Side-chain requirements for a minibinder against an Hcp1 family protein

A site that sets a helix beside a β-strand poses a mixed chemical problem: a binder must satisfy backbone hydrogen bonds, cover nonpolar side chains and accommodate the charges nearby. The target here is a bacterial Hcp1 family type VI secretion system effector, and the binder is a 92-residue minibinder. All structures and outcomes are computed predictions, with nothing measured in a laboratory.

Target sequence: MAIDMFLKVDGVTGESKDSNHTGWTDITSFSWGASQPGNMSVGGGGGAGKVNFNDLHVNALIDKSTTAILKHNASGKHLTKVELSICKAGGQQVEYARITLEDVLVTTVQFTGADNGDTVGVTYAFQASKVKQQYWEQTASGGKGAESSTGWNIKENREA

Starting binder sequence: SILDFNVSEMGPDFAAALVDAADARDAGELTLSHLERVKRQLFRENSDLQAGMDFLAALRQMIALSDAPESRAQLPDLDRVTEEYRREREAQ

In silico complex, binder last:
Amino acid sequence: MAIDMFLKVDGVTGESKDSNHTGWTDITSFSWGASQPGNMSVGGGGGAGKVNFNDLHVNALIDKSTTAILKHNASGKHLTKVELSICKAGGQQVEYARITLEDVLVTTVQFTGADNGDTVGVTYAFQASKVKQQYWEQTASGGKGAESSTGWNIKENREA
Amino acid sequence: SILDFNVSEMGPDFAAALVDAADARDAGELTLSHLERVKRQLFRENSDLQAGMDFLAALRQMIALSDAPESRAQLPDLDRVTEEYRREREAQ
């Protein structure tokens, strides 16, 4: 199954021509996750530290959004919201996962050379005060089904 | 991954030059002076030729994408500034 990924940065217009994500930015790959330090070597339920969320890293080609994202990186001004939409590709494109970041610092804008000489790659990294992940089951007809979601307020270390 | 240019690891003078150039690009007020400032700070803060050239290629593409024709008109000056950066870096 091919996967389409799109990034929306609040107040910023990209170049995606996808009919469901017009003006978003096309994403080629991403990396994101969370970890909880644990001490399960003590008996009886183990202790836990504070959850750590890695920055959301996305790889893209430079587009119209890149200058605005770069300005936020250089200035340190926060973005209100950043969304990553993950879809099954094909004739019936269906979003099956979404990562939403709020109160967002751009921690990385990293440029790479393009093999073909016409296009420059870029990596963006985002760190947020609040995160949300959503997943939708696919129905028998191929549409969005039941939603599962998790939200966390990282700054306050509590469920959101 | 290739060790490429990360703007947030550069000094505050580079960040200021870049923000000023980006603002000027958006306003249709980009000048050779903005480009020279960015090149000068890039040279001071970055010693790797390929990383610097990668950044200048990214800058070129960002200017080419500007809606302001006055900013796009600075592309020949940027090409000259880029060649000067390359020659100066290679002379090190």

Each mutant is built on the best design so far, called the incumbent, and is compared with it. Mutations always refer to the binder, and the starting design is the first incumbent.

In comparison to the incumbent, the binder carrying S8E shows a large loss of predicted affinity. Binder S8, in the loop after the first strand, hydrogen bonds to the backbone of target T107. The mutant cannot be placed reliably on the target. Glutamate is longer than serine and lacks its hydroxyl donor, so it probably cannot reproduce this close polar contact.

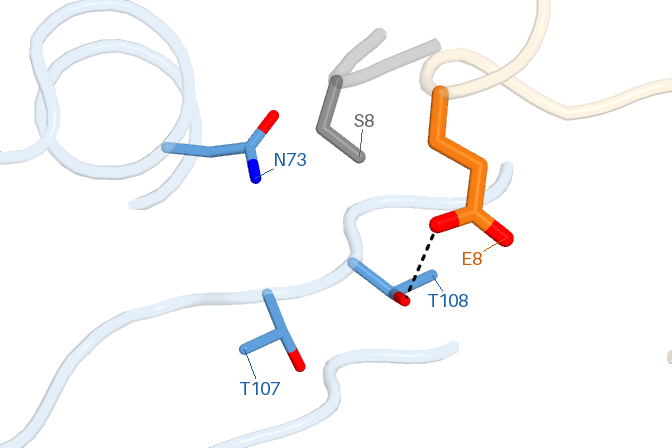
S8E is shown beside target N73, T107 and T108, with the old side chain in gray, the new one in orange and target residues in blue. Each close-up shows one of several predicted models, with close polar atoms joined by dashes; some don't hold up in repeat predictions, and the text doesn't count them.

The predicted outcome of N6T+D23S is a large loss of binding. Binder N6, on the strand, only grazes target T108 and V109, whereas binder D23, on helix 1, forms a salt bridge with target K71. Removing that charge pair is a plausible cause, but the mutant's contacts are uncertain and neither mutation is tested alone.

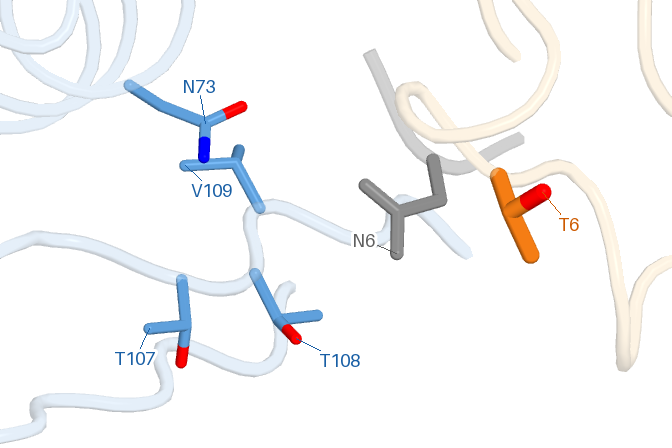
N6T is shown with target N73, T107, T108 and V109, the mutant overlaid on the incumbent's pose.

Modelled binding strength for A15F+M62D seems far lower than for the incumbent. Binder A15, on helix 1, makes marginal contact with target A74, while binder M62, on helix 3, rests against target T66, T67 and L70. No dependable complex emerges for the mutant. Burying an aspartate there would probably be costly, although the new phenylalanine may also contribute.

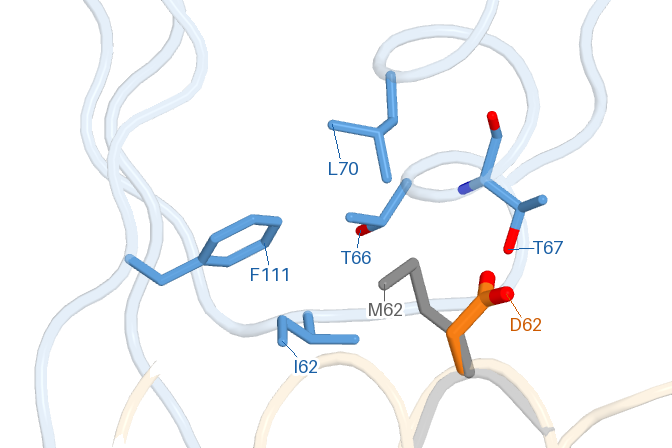
M62D is shown with target I62, T66, T67, L70 and F111, the mutant overlaid on the incumbent's pose.

The M62I mutant is predicted to bind less strongly than the incumbent. Isoleucine keeps the position nonpolar, yet the binder's placement becomes uncertain. Its shorter, β-branched side chain may be unable to reach across target T66, T67 and L70 as methionine does, which suggests that hydrophobicity alone is insufficient.

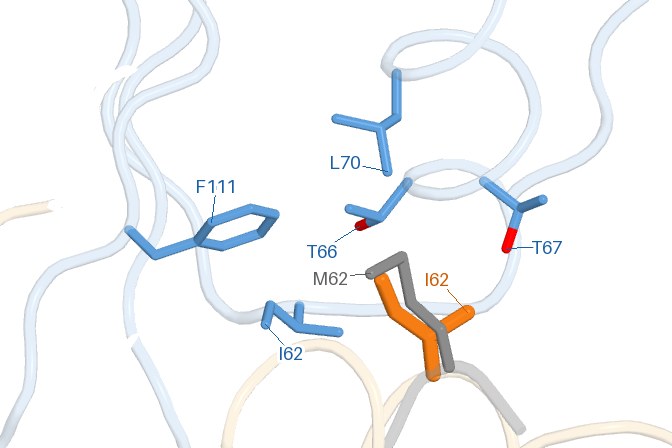
M62I is shown among target I62, T66, T67, L70 and F111.

Relative to the incumbent, the binder carrying M62F shows a loss of computed affinity. Phenylalanine offers ample nonpolar surface to the same part of the target helix, but no well-defined binding mode results. Together with the isoleucine result, this suggests that the space suits a slender, flexible chain better than a branch or a rigid ring.

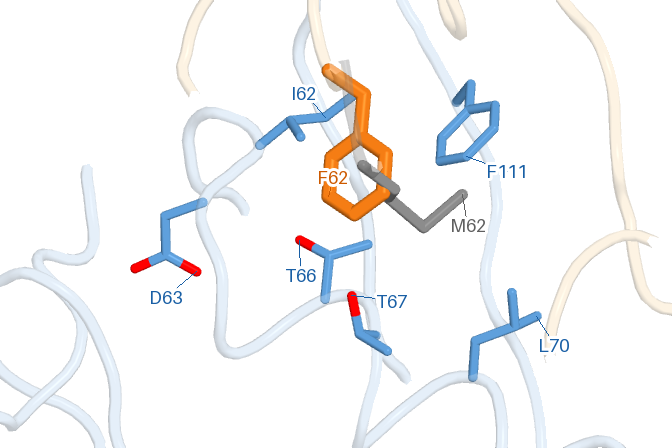
M62F is shown among target I62, D63, T66, T67, L70 and F111.

The modelled outcome of F5Y is a loss of binding. Binder F5 lies on the strand and shares a main-chain hydrogen bond with target F111. Tyrosine could form the same bond, so that contact does not explain the loss. The added hydroxyl may be poorly accommodated, but the mutant's position is too uncertain to show this.

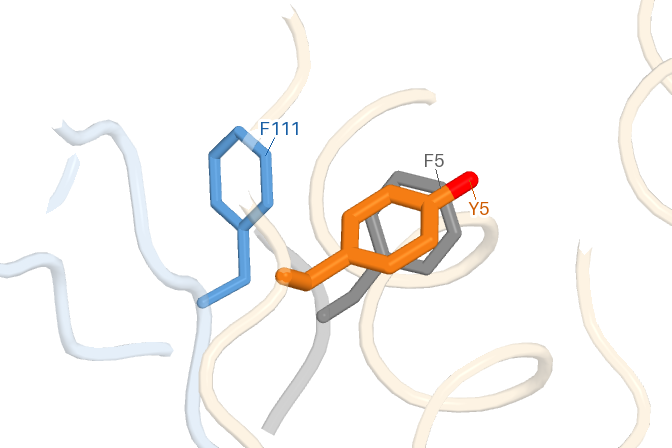
F5Y is shown next to target F111.

Predicted binding strength for L3H is higher than for the incumbent. Binder L3, on the strand, only brushes target Q110, and the histidine makes no consistent contact of its own. Elsewhere, binder D4 gains a hydrogen bond to target T112, and binder M62 gains contact with target F111. The benefit may therefore be indirect, perhaps through better seating of the strand. The L3H mutant becomes the incumbent.

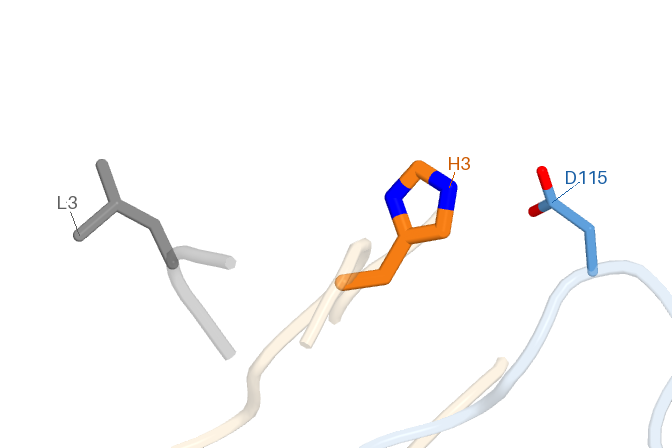
L3H is shown near target D115, with the previous binder overlaid on the new pose.

The N6Y+A58W mutant is expected to bind far less strongly than this new incumbent. Binder N6 lightly touches target T108, V109 and Q110, and binder A58, on helix 3, sits against target F111. With both enlarged, the complex is poorly defined. Tryptophan may overfill a space suited to a methyl group, though its effect cannot be separated from that of the tyrosine.

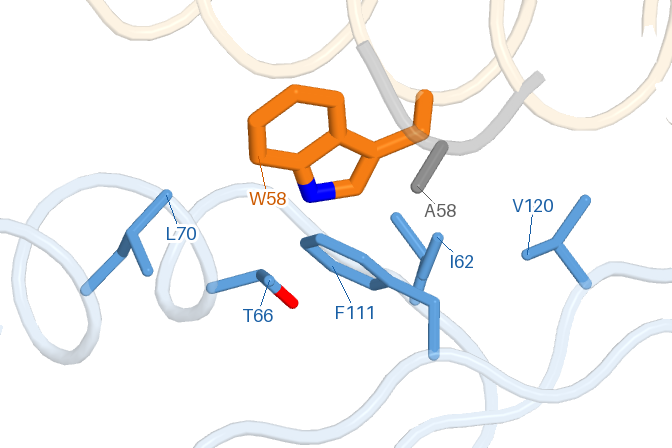
A58W is shown among target I62, T66, L70, F111 and V120.

Compared with the incumbent, the binder carrying V7K shows a steep drop in predicted affinity. Binder V7, just past the strand, nestles against target L70, V109 and F111 and shares a backbone hydrogen bond with V109. The mutant has no trustworthy placement. Lysine would bring a charge into this nonpolar cluster, probably without a partner to offset the loss of its surrounding water.

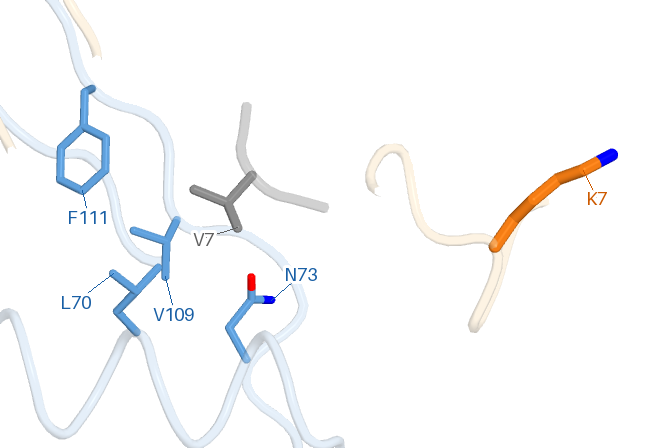
V7K is shown with target L70, N73, V109 and F111, the mutant overlaid on the incumbent's pose.

The computed outcome of A22Q is a large loss of binding. Binder A22, on helix 1, lies against target K71, and the glutamine's contacts cannot be assigned. One possibility is that its polar amide ends up by the hydrocarbon stem of that lysine and the neighboring target L70, where it would lack hydrogen-bond partners.

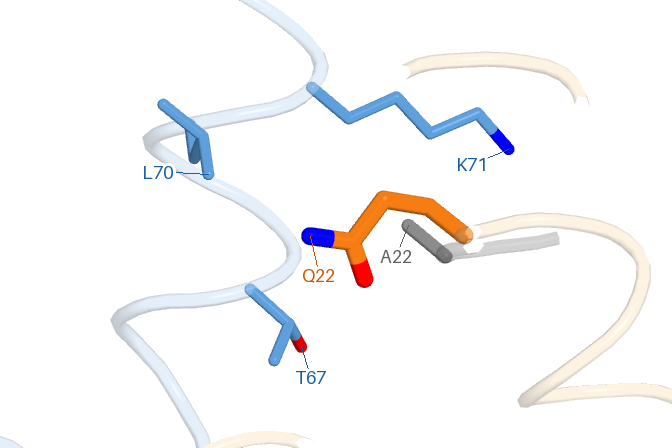
A22Q is shown beside target T67, L70 and K71.

Predicted binding strength for D23E+M62H is far below the incumbent's. Binder D23 pairs with target K71, and binder M62 now touches target T66, T67, L70 and F111. The mutant yields no reliable arrangement. Glutamate preserves the charge at a longer reach, whereas histidine substitutes a polar ring for a flexible nonpolar chain. The earlier losses at binder position 62 make histidine the likelier cause, without isolating it.

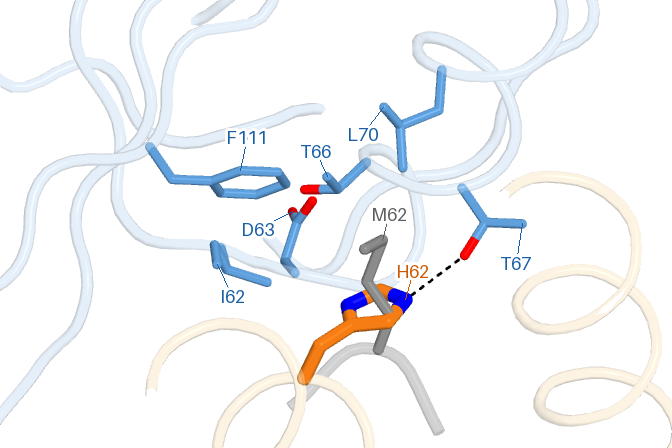
M62H is shown among target I62, D63, T66, T67, L70 and F111.

In the prediction, L18A+A58V seems to bind much less strongly than the incumbent. Binder L18, on helix 1, covers target L70, and binder A58 meets target F111. The first mutation may leave a cavity and the second may crowd the target's aromatic ring. With the bound geometry unresolved, either or both could be responsible.

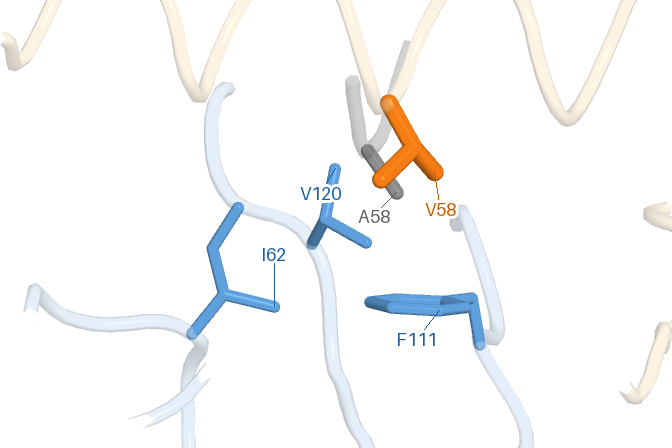
A58V is shown with target I62, F111 and V120.

Against the incumbent, the binder carrying M62E shows a large loss of modelled affinity. Methionine's contacts with target T66, T67, L70 and F111 give way to an ill-defined complex. Glutamate has a broadly similar length, so the likely penalty is burial of its carboxylate against a largely nonpolar surface.

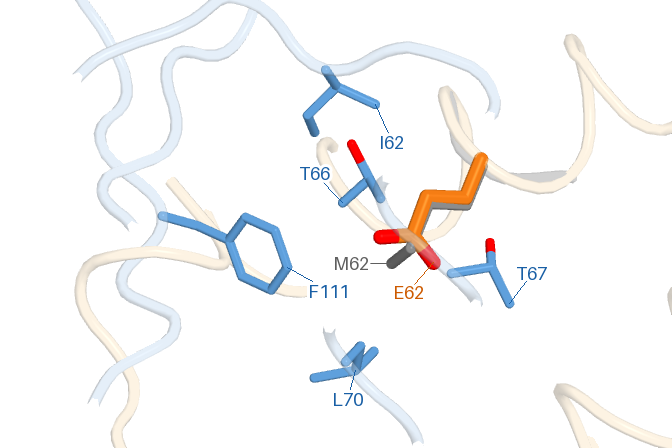
M62E is shown with target I62, T66, T67, L70 and F111, the mutant overlaid on the incumbent's pose.

The predicted outcome of A58F is a large loss of binding. The methyl group of binder A58 already reaches target F111, and the phenylalanine mutant finds no convincing fit. This single mutation shows that enlargement here can be damaging on its own. Limited room is the simplest inference, and it agrees with the double mutants containing tryptophan or valine.

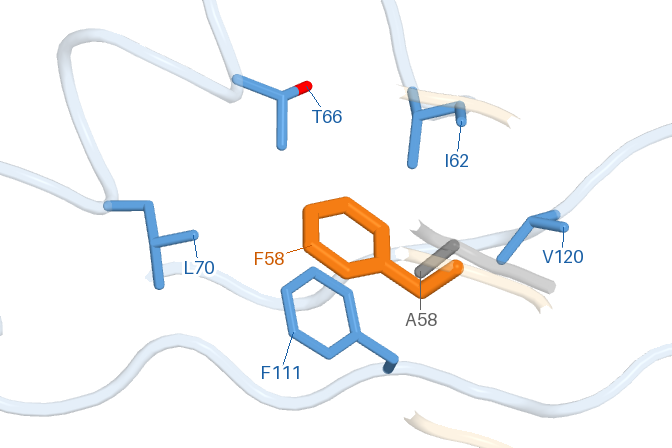
A58F is shown among target I62, T66, L70, F111 and V120.

Computed binding strength for F5Y, now on the L3H background, is lower than for the incumbent. This time the complex is well defined: binder Y5 retains the backbone hydrogen bond to target F111, and binder N6 gains packing against target Q110. These contacts do not account for the loss, but both backgrounds favor the ring without the hydroxyl.

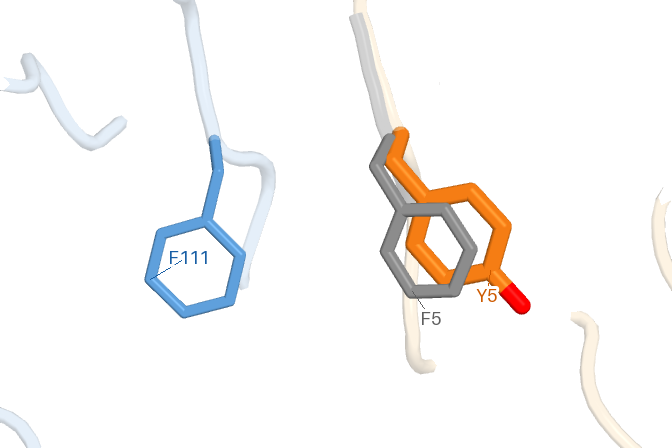
F5Y is shown next to target F111 in the binder carrying L3H.

The A15R mutant is predicted to bind far more strongly than the incumbent. Binder position 15 rests against target A74 both before and after the mutation, and binder R25 loses its hydrogen bond to target T67. The contacts thus leave the gain unexplained, although arginine's long stem may cover more surface while its charge stays in solvent. A15R is carried forward with L3H.

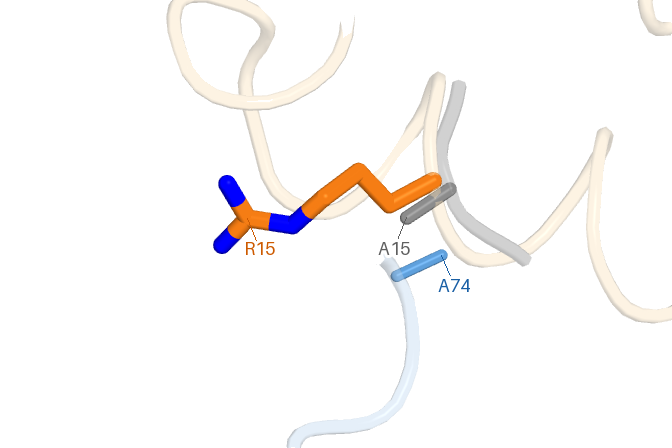
A15R is shown beside target A74.

In comparison to that incumbent, the binder carrying D4S+A22L shows a gain in predicted affinity. On the strand, binder D4 hydrogen bonds to target Q110 and T112, whereas S4 simply lies against them. On helix 1, binder L22 extends alanine's contact with target K71 to include T67 and L70. Binder M62 loses its contact with target F111. Broader nonpolar packing by leucine is a plausible benefit, and would suggest that glutamine's drawback here is polarity more than size, but neither mutation can be credited alone. Both are retained.

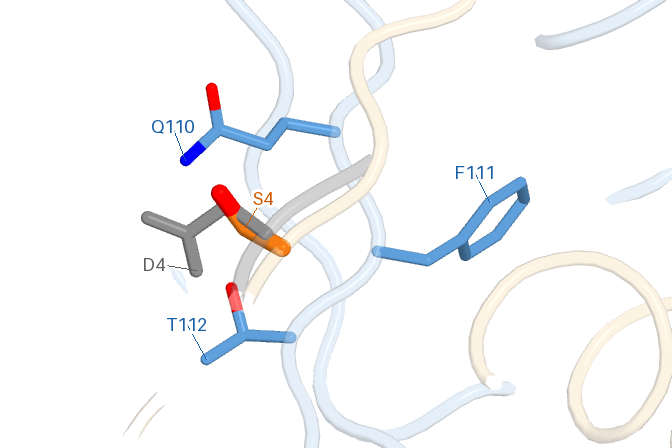
D4S is shown with target Q110, F111 and T112.

The best design overall is L3H+D4S+A15R+A22L, which is predicted to bind far more strongly than the starting design.

Final binder sequence: SIHSFNVSEMGPDFRAALVDALDARDAGELTLSHLERVKRQLFRENSDLQAGMDFLAALRQMIALSDAPESRAQLPDLDRVTEEYRREREAQ

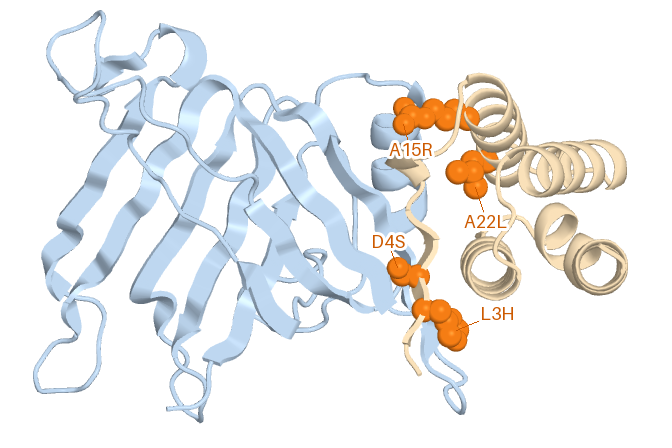
The whole final complex is shown with the target in pale blue, the binder in pale orange and the side chains that differ from the start as orange spheres.

The predictions favor a binder that pairs its backbone with the target's strand and covers the adjoining nonpolar patch. In the final model, binder S1, H3, F5 and V7 form main-chain hydrogen bonds with target D115, G113, F111 and V109, respectively. A small hydroxyl side chain at binder position 8 adds bonds to target N73 and the T107 backbone. Around target L70 and F111, the favored binder residues are nonpolar and closely fitted: valine at 7, alanine at 58 and flexible methionine at 62, accompanied by L18 and the untested F55. Phenylalanine is preferred to tyrosine at binder position 5.

Along the target helix, the predictions favor binder R15 against target A74, and the best design keeps the acidic binder residues D23 and D26 paired with target K71. Binder L22 is favored in combination with S4, and histidine is preferred to leucine at position 3. The binder changes to avoid are lysine at 7, glutamate at 8, glutamine at 22, added bulk at 58, and charged, β-branched or aromatic replacements for methionine at 62.